A phenylalanine on one helix of alpha-ribazole phosphatase from Bacteroidales offers its ring to side chains from two helices of a 94-residue minibinder. Around it, this target presents more aromatic rings, edged by charged residues. All structures and effects described here come from computational predictions assessed at the interface, not from measurements.

Target sequence: MKLTLIRHTTPDVPKGTIYGKTDVLLKSTFEAEAEIVRMNIGDNKFDRVFTSPLTRCRRLAEFCGFGYADVDDNLAEMDFGDWEMKSYAEIEEHQLEEYFNDWRHKVTPGGESFEDHQRRVRVFINECIRDGYKSVLCFTHGGTILHAMILAGSIDDERPFDHIPAFGSMVNIEVTEPLI

Starting binder: MEEEKEEIKRAILEQVDDISEEDAREIVDALFRVAGRDLDLNAILFLFFLVMSLDAEGLYILIRILLRKYGKDNPEEAAEAEREVQEILKKYER

This is the structural model for those sequences.
Amino acid sequence: MKLTLIRHTTPDVPKGTIYGKTDVLLKSTFEAEAEIVRMNIGDNKFDRVFTSPLTRCRRLAEFCGFGYADVDDNLAEMDFGDWEMKSYAEIEEHQLEEYFNDWRHKVTPGGESFEDHQRRVRVFINECIRDGYKSVLCFTHGGTILHAMILAGSIDDERPFDHIPAFGSMVNIEVTEPLI
Amino acid sequence: MEEEKEEIKRAILEQVDDISEEDAREIVDALFRVAGRDLDLNAILFLFFLVMSLDAEGLYILIRILLRKYGKDNPEEAAEAEREVQEILKKYER
């Protein structure tokens, strides 16, 4: 299966603010950025099109001509729970230390872990393979794309942050067998 | 070590608006003087990834946590590095 993943355009979020599951606003540059995404997709065809439920992904899908995209909650960004829309100055220092020491497994209060996010991305990809799709387009988020690349073996999970996709960029991965 | 320093420097330059390459390098050098090879690069880069971009206050808080974590056996050196980083980052506060 060929999986084409698009990171949404630049959101309207205050500098230094943690956000993931929060449905943040579109930036005034949205249309200019979305036009570049639409041009990069071109006239390519896909067996199925999905989007994250979040506005920044759904609006991009609509702009690019994929308003019919199926919404899949597994494509949403990481949920940071009580940390959503906070700066690091607004978080107790001992909580930041605990998170730093075990960032792969630590769950923010009311949120999910890095591993929890990866697990639901695995479920999404395996469902697409089981359903027999050959080419899939997804409008999603930076963290979701990162997990997809790790799971497909396209990047080393010891160096994941070397490969953070830019806003509005497109990543192509190949997955031939169900992920474990 | 030089590759790891360069990667963190690059992340600071991408995340913190208007910070000079020299100031970013000095922050990284202060961090590695205290932490050395024990530094968890992925944890740092993940914390940079959680935000759209860092402001100077956010970067200072992250560096302070790291200096205190890795400087437990040499608290005077860690405190000196913390003051050095704070003085640099004052240039970029609003």

Each mutant is compared with the parent, the best design so far.

Problem. What is the verdict on p.Leu54Tyr?

Solution. Detrimental, by prediction. The binder's loop residue Leu54 rests against target Tyr88. Tyrosine keeps that contact and adds a hydrogen bond, but binder Asp55 loses touch with target Lys15. The loop may accommodate leucine's shape better than a rigid ring. The parent stays.

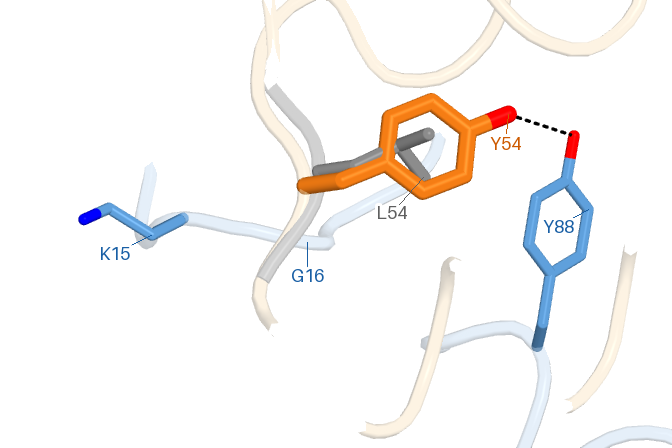
The p.Leu54Tyr mutation near target Lys15, Gly16 and Tyr88, with the old side chain gray, the new one orange and target residues blue. These views use one predicted model apiece and draw its polar contacts as dashes; the text counts only contacts that most of the models share.

Problem. Is p.Met52Asp a good or a bad idea for binding?

Solution. A good idea: predicted affinity rises. In the same loop, Met52 lies against target Pro11. Aspartate instead forms a salt bridge with target Arg7, hydrogen-bonds to Tyr19, and contacts Tyr19 and Phe167. A carboxylate seems to suit these hydrogen-bond donors, outweighing some packing lost by binder Phe46 and Phe49. This mutant becomes the parent.

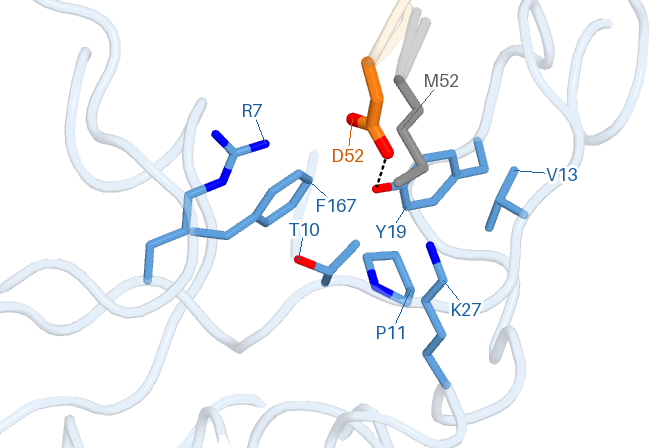
The p.Met52Asp mutation with target Arg7, Pro11, Tyr19 and Phe167.

Problem. Evaluate p.Leu41Val against the parent.

Solution. It probably matches the parent, which is retained. Leu41, on the binder's third helix, only grazes target Arg159, and the shorter valine makes no lasting contact, so there seems little to lose. Binder Asp52 also gives up its salt bridge to target Arg7 without net cost.

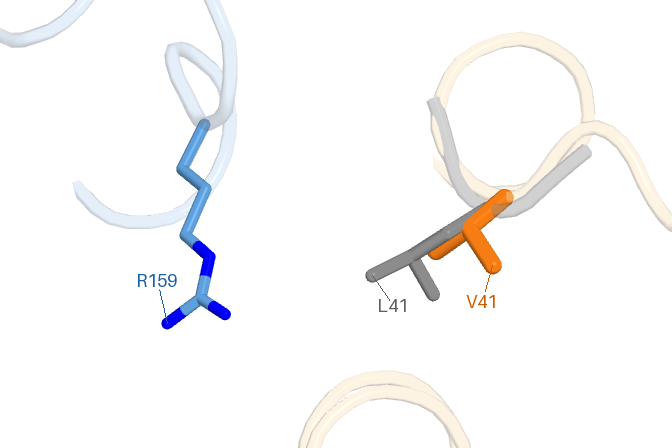
The p.Leu41Val mutation beside target Arg159.

Problem. A colleague expects p.Leu45Gln to bind more poorly than the parent. Is that so?

Solution. No, predicted binding is comparable, and the parent stands. Glutamine lies against target Phe161 just as leucine does. This third-helix position apparently needs only some carbon chain beside the ring and tolerates a polar tip.

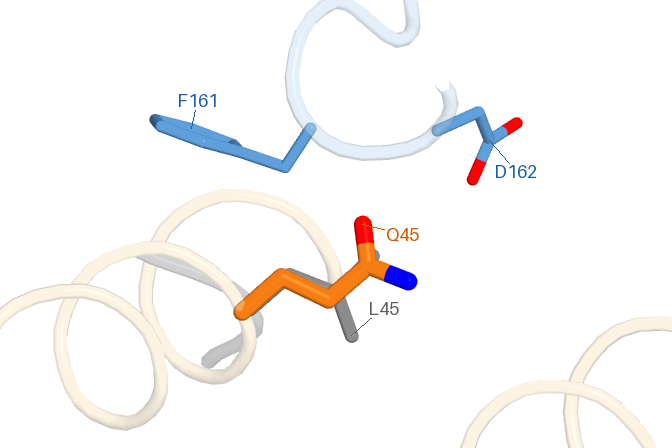
The p.Leu45Gln mutation with target Phe161 and Asp162.

Problem. Determine whether binding rises after p.Glu7Thr.

Solution. No, it is predicted to stay flat. On the binder's first helix, Glu7 pairs with target Arg159 but sits near the like-charged Asp162. Threonine hydrogen-bonds to Arg159 instead, so lost attraction and relieved repulsion may cancel. Glu7 remains.

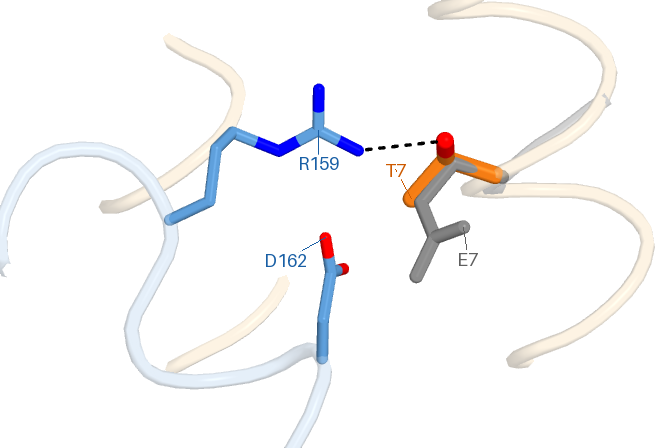
The p.Glu7Thr mutation with target Arg159 and Asp162.

Problem. What is the verdict on p.Leu45Glu?

Solution. Neutral, as modelled. Glutamate preserves the packing on target Phe161 and gains a salt bridge to Arg159. However, it approaches the negative Asp162, and binder Glu3 loses its own bridge to Arg159, so the new pairing looks like an exchange. Leu45 stays.

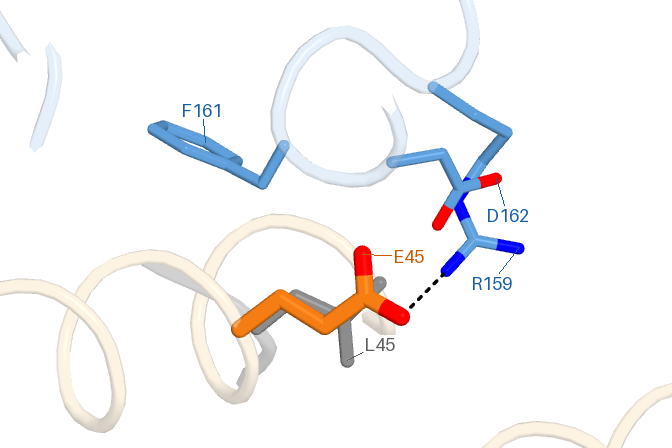
The p.Leu45Glu mutation with target Arg159, Phe161 and Asp162.

Problem. Taken together, are p.Glu3Ala, p.Leu47Ile and p.Arg68Lys a good or a bad idea?

Solution. A bad idea: predicted binding drops, and none is kept. Alanine removes the first helix's Glu3 bridge to target Arg159. On the third helix, Ile47 keeps its backbone hydrogen bond to target Tyr88 but shifts its packing from Tyr99 to Tyr88, while binder Ala43 and Ile44 leave target Phe100. On the fourth, Lys68 retains the bridge to target Glu93 and adds Glu97. Isoleucine's branching may disturb the aromatic packing, though no single mutation can be blamed.

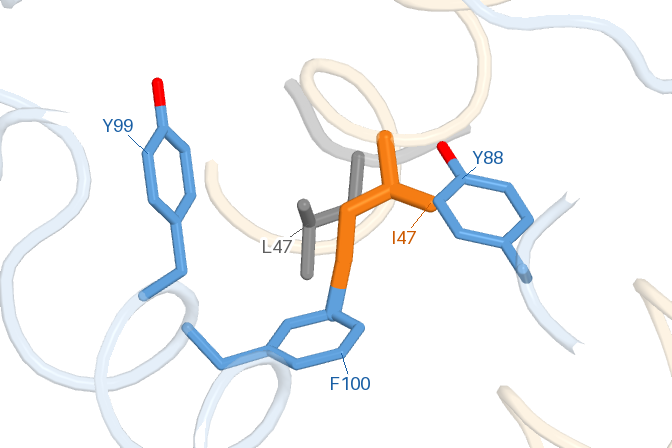
The p.Leu47Ile mutation with target Tyr88, Tyr99 and Phe100.

Problem. Evaluate p.Arg64Ala against the parent.

Solution. The two probably bind alike, so the parent continues. Alanine erases a salt bridge from the binder's fourth helix to target Glu93. Binder Arg68 also pairs with that glutamate, which may make Arg64 dispensable.

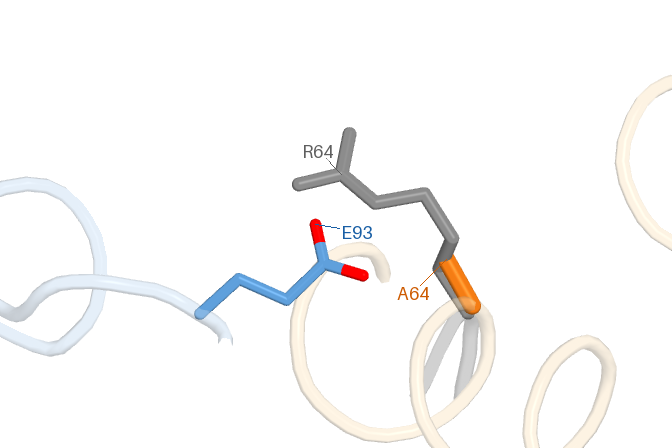
The p.Arg64Ala mutation beside target Glu93.

Problem. A colleague thinks combining p.Leu45Phe, p.Leu54Pro and p.Tyr70Phe weakens binding. Do you agree?

Solution. Yes, predicted binding is far weaker, and the mutant is dropped. Phe45 still meets target Phe161, but Pro54 abandons target Tyr88 and merely brushes Lys15 and Gly16. Phe70, on the fourth helix, loses tyrosine's contact with target Phe100, as do binder Ile44 and Lys69. Proline may distort the loop, where tyrosine also fared poorly, but its share cannot be separated from the others.

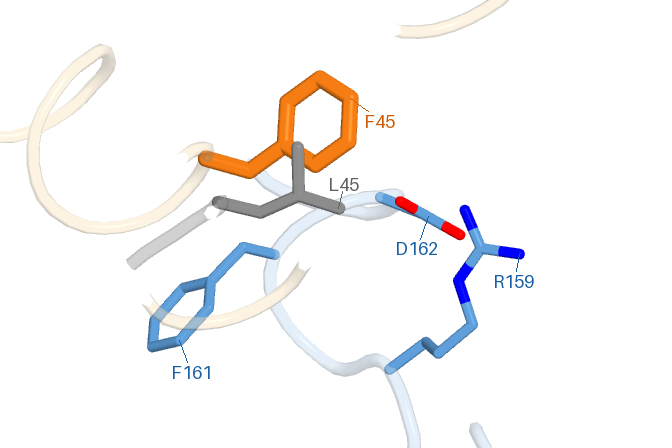
The p.Leu45Phe mutation with target Arg159, Phe161 and Asp162.

Problem. Determine whether binding rises after p.Glu57Asp.

Solution. No, the prediction holds steady. Glu57, on the fourth helix, touches target Ala89, whereas the shorter aspartate falls out of reach. That contact seems to contribute little. The parent is unchanged.

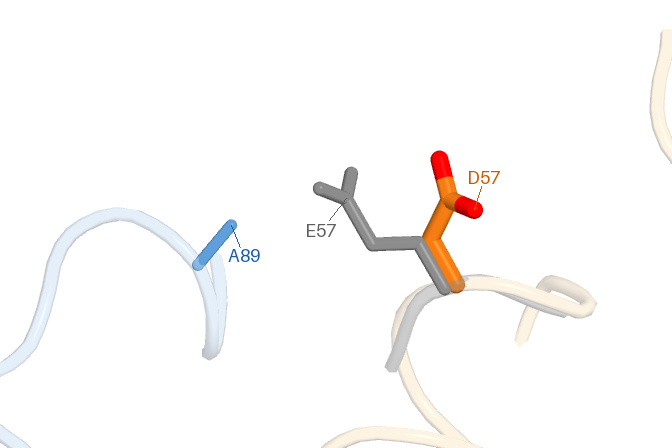
The p.Glu57Asp mutation beside target Ala89.

Problem. What is the verdict on p.Glu3Leu with p.Ile44Leu and p.Phe46Tyr?

Solution. Neutral in the prediction, so none is adopted. Leu3 cannot bridge to target Arg159, and Leu44 loosens isoleucine's hold on target Phe100. Tyr46, on the third helix, keeps phenylalanine's place among target Tyr99, Trp103, Phe114 and Phe161 and adds a hydrogen bond to Tyr99. Gains may offset losses, or each change may matter little.

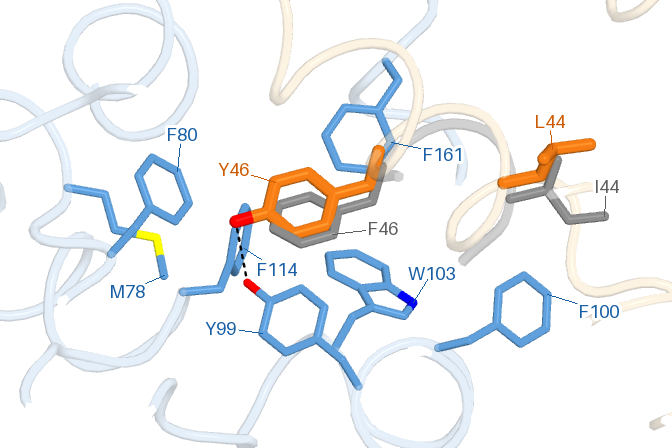
The p.Phe46Tyr and p.Ile44Leu mutations with target Tyr99, Phe100, Trp103, Phe114 and Phe161.

Problem. Is combining p.Asp17Glu, p.Leu45Tyr and p.Leu50Val a good or a bad idea?

Solution. A bad idea by prediction: binding falls, and the parent stays. The loop residue Glu17 preserves the salt bridge to target Lys15, and Tyr45 still contacts target Phe161. On the third helix, Leu50 reaches target Ile18, Phe80 and Tyr88, but valine falls short of Tyr88. An underfilled pocket is a plausible cause, although a bulky ring at binder position 45 could also contribute.

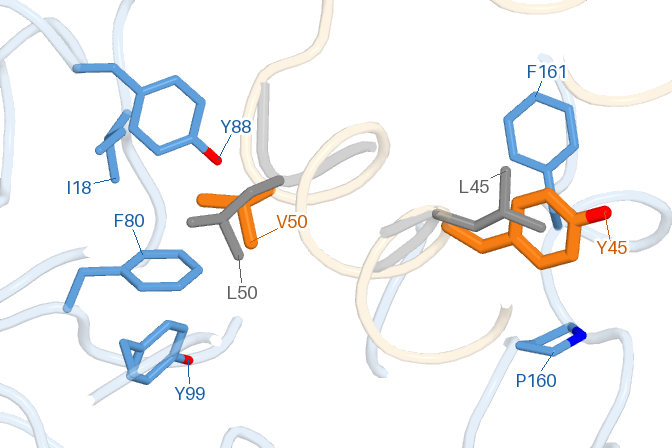
The p.Leu50Val and p.Leu45Tyr mutations with target Ile18, Phe80, Tyr88 and Phe161.

Problem. Evaluate p.Phe46Met against the parent.

Solution. It probably performs on a par with the parent, and Phe46 is kept. Methionine loses target Phe114 yet still packs against Tyr99, Trp103 and Phe161. This aromatic pocket seems to need hydrophobic bulk more than a ring as such.

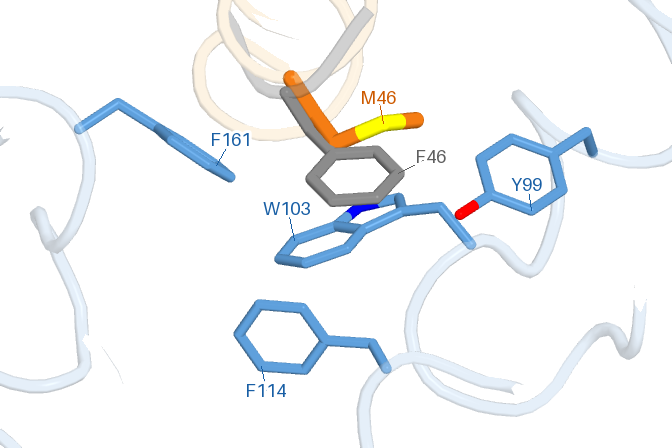
The p.Phe46Met mutation with target Tyr99, Trp103, Phe114 and Phe161.

Problem. A colleague expects a mutant carrying p.Asn42Asp, p.Phe46Met and p.Val51Gln to bind more poorly. Is that so?

Solution. Yes, the prediction agrees, and the parent stands. On the third helix, Asn42 hydrogen-bonds to the backbone of target Glu158 and touches Phe161. Aspartate gives up both for Trp103 and a salt bridge to Arg104. In the loop, Gln51 loses valine's contacts with target Gly16 and Thr17, and binder Leu47 loses its backbone hydrogen bond to target Tyr88. Met46 again misses target Phe114 but is neutral alone, which points toward the other two mutations.

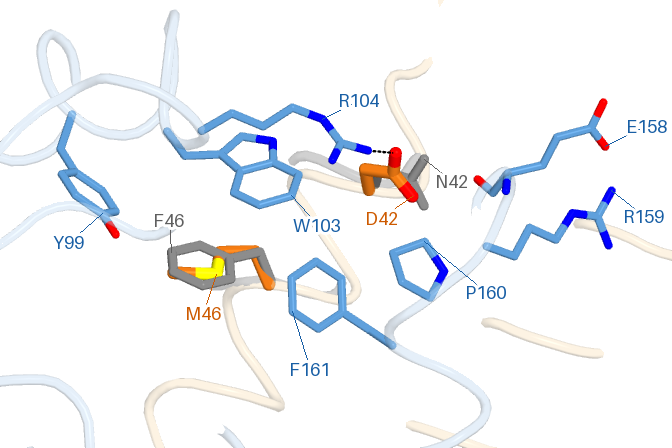
The p.Asn42Asp and p.Phe46Met mutations with target Trp103, Arg104, Glu158 and Phe161.

Problem. Determine whether binding rises after p.Glu3Asp, p.Asn42Gly and p.Ser53Asn together.

Solution. No, it is predicted to fall, so none carries forward. Asp3 no longer reaches target Arg159. The loop residue Asn53 keeps serine's backbone hydrogen bond to target Gly16 and adds contact with Lys15. Gly42 loses the bond to target Glu158 and only skims Trp103 and Phe161. Both mutants lacking Asn42 fare worse, suggesting that its amide matters, though neither isolates it.

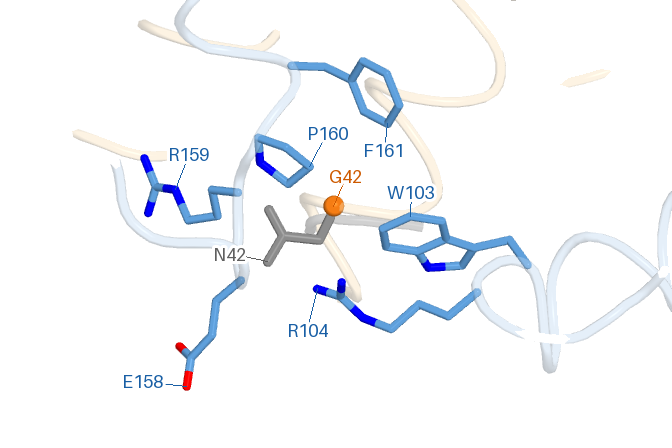
The p.Asn42Gly mutation with target Trp103, Glu158 and Phe161.

Problem. What is the verdict on p.Leu50Met with p.Ser53Lys and p.Leu66Ile?

Solution. Beneficial, by prediction, and this mutant becomes the parent. Met50 retains leucine's contacts with target Ile18, Phe80 and Tyr88 and extends to Trp83 and Tyr99. Lys53 keeps the backbone bond to target Gly16 and lies against Lys15, while Ile66, on the fourth helix, stays on target Phe100. A longer, flexible chain at position 50 may fill the pocket better, consistent with the valine mutant, but the credit belongs to the three jointly. The gain comes even though binder Asp52 loses its bridge to target Arg7.

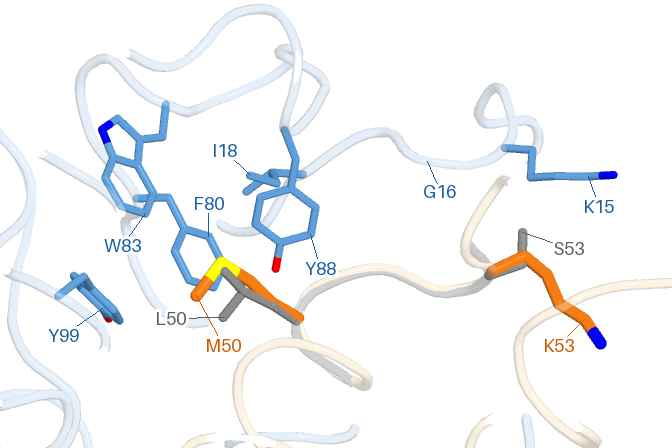
The p.Leu50Met and p.Ser53Lys mutations with target Lys15, Gly16, Ile18, Phe80, Trp83, Tyr88 and Tyr99.

The best design overall carries p.Leu50Met, p.Met52Asp, p.Ser53Lys and p.Leu66Ile. It is predicted to bind far better than the starting binder, through a confidently modelled interface.

Final binder: MEEEKEEIKRAILEQVDDISEEDAREIVDALFRVAGRDLDLNAILFLFFMVDKLDAEGLYILIRIILRKYGKDNPEEAAEAEREVQEILKKYER

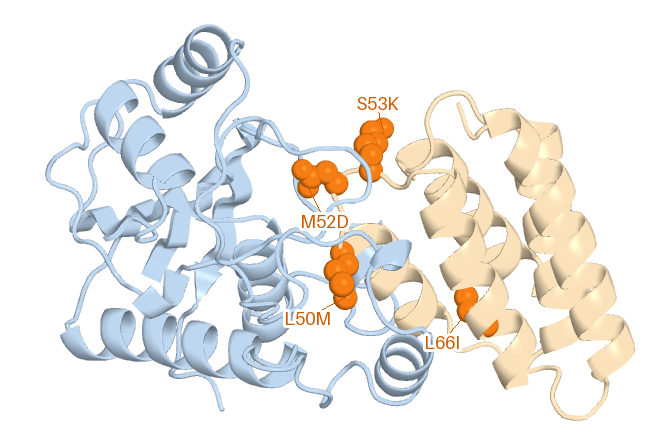
The final complex, with the target pale blue, the binder pale orange and side chains that differ from the start as orange spheres.

For this target, the predictions favor hydrophobic side chains fitted among its aromatic rings. Binder position 46 takes a large one, with phenylalanine and methionine about equal. Position 50 appears to prefer methionine's reach, and leucine suits positions 47 and 54 beside target Tyr88. Target Phe100 is best kept covered by the binder's third and fourth helices.

The clearest polar preference is aspartate at binder position 52, whose hydrogen bond to target Tyr19 persists more reliably than its bridge to Arg7. Asparagine at 42, valine at 51 and the backbone bond from 53 to target Gly16 also look worth preserving. Binder positions 7, 41, 57 and 64 tolerate smaller side chains, position 45 accepts polar ones, and extra salt bridges at the rim bring no evident gain. The predictions discourage tyrosine at 54 and, less certainly because they appear only in combinations, proline at 54, rings at 45, isoleucine at 47, valine at 50 and replacing Asn42.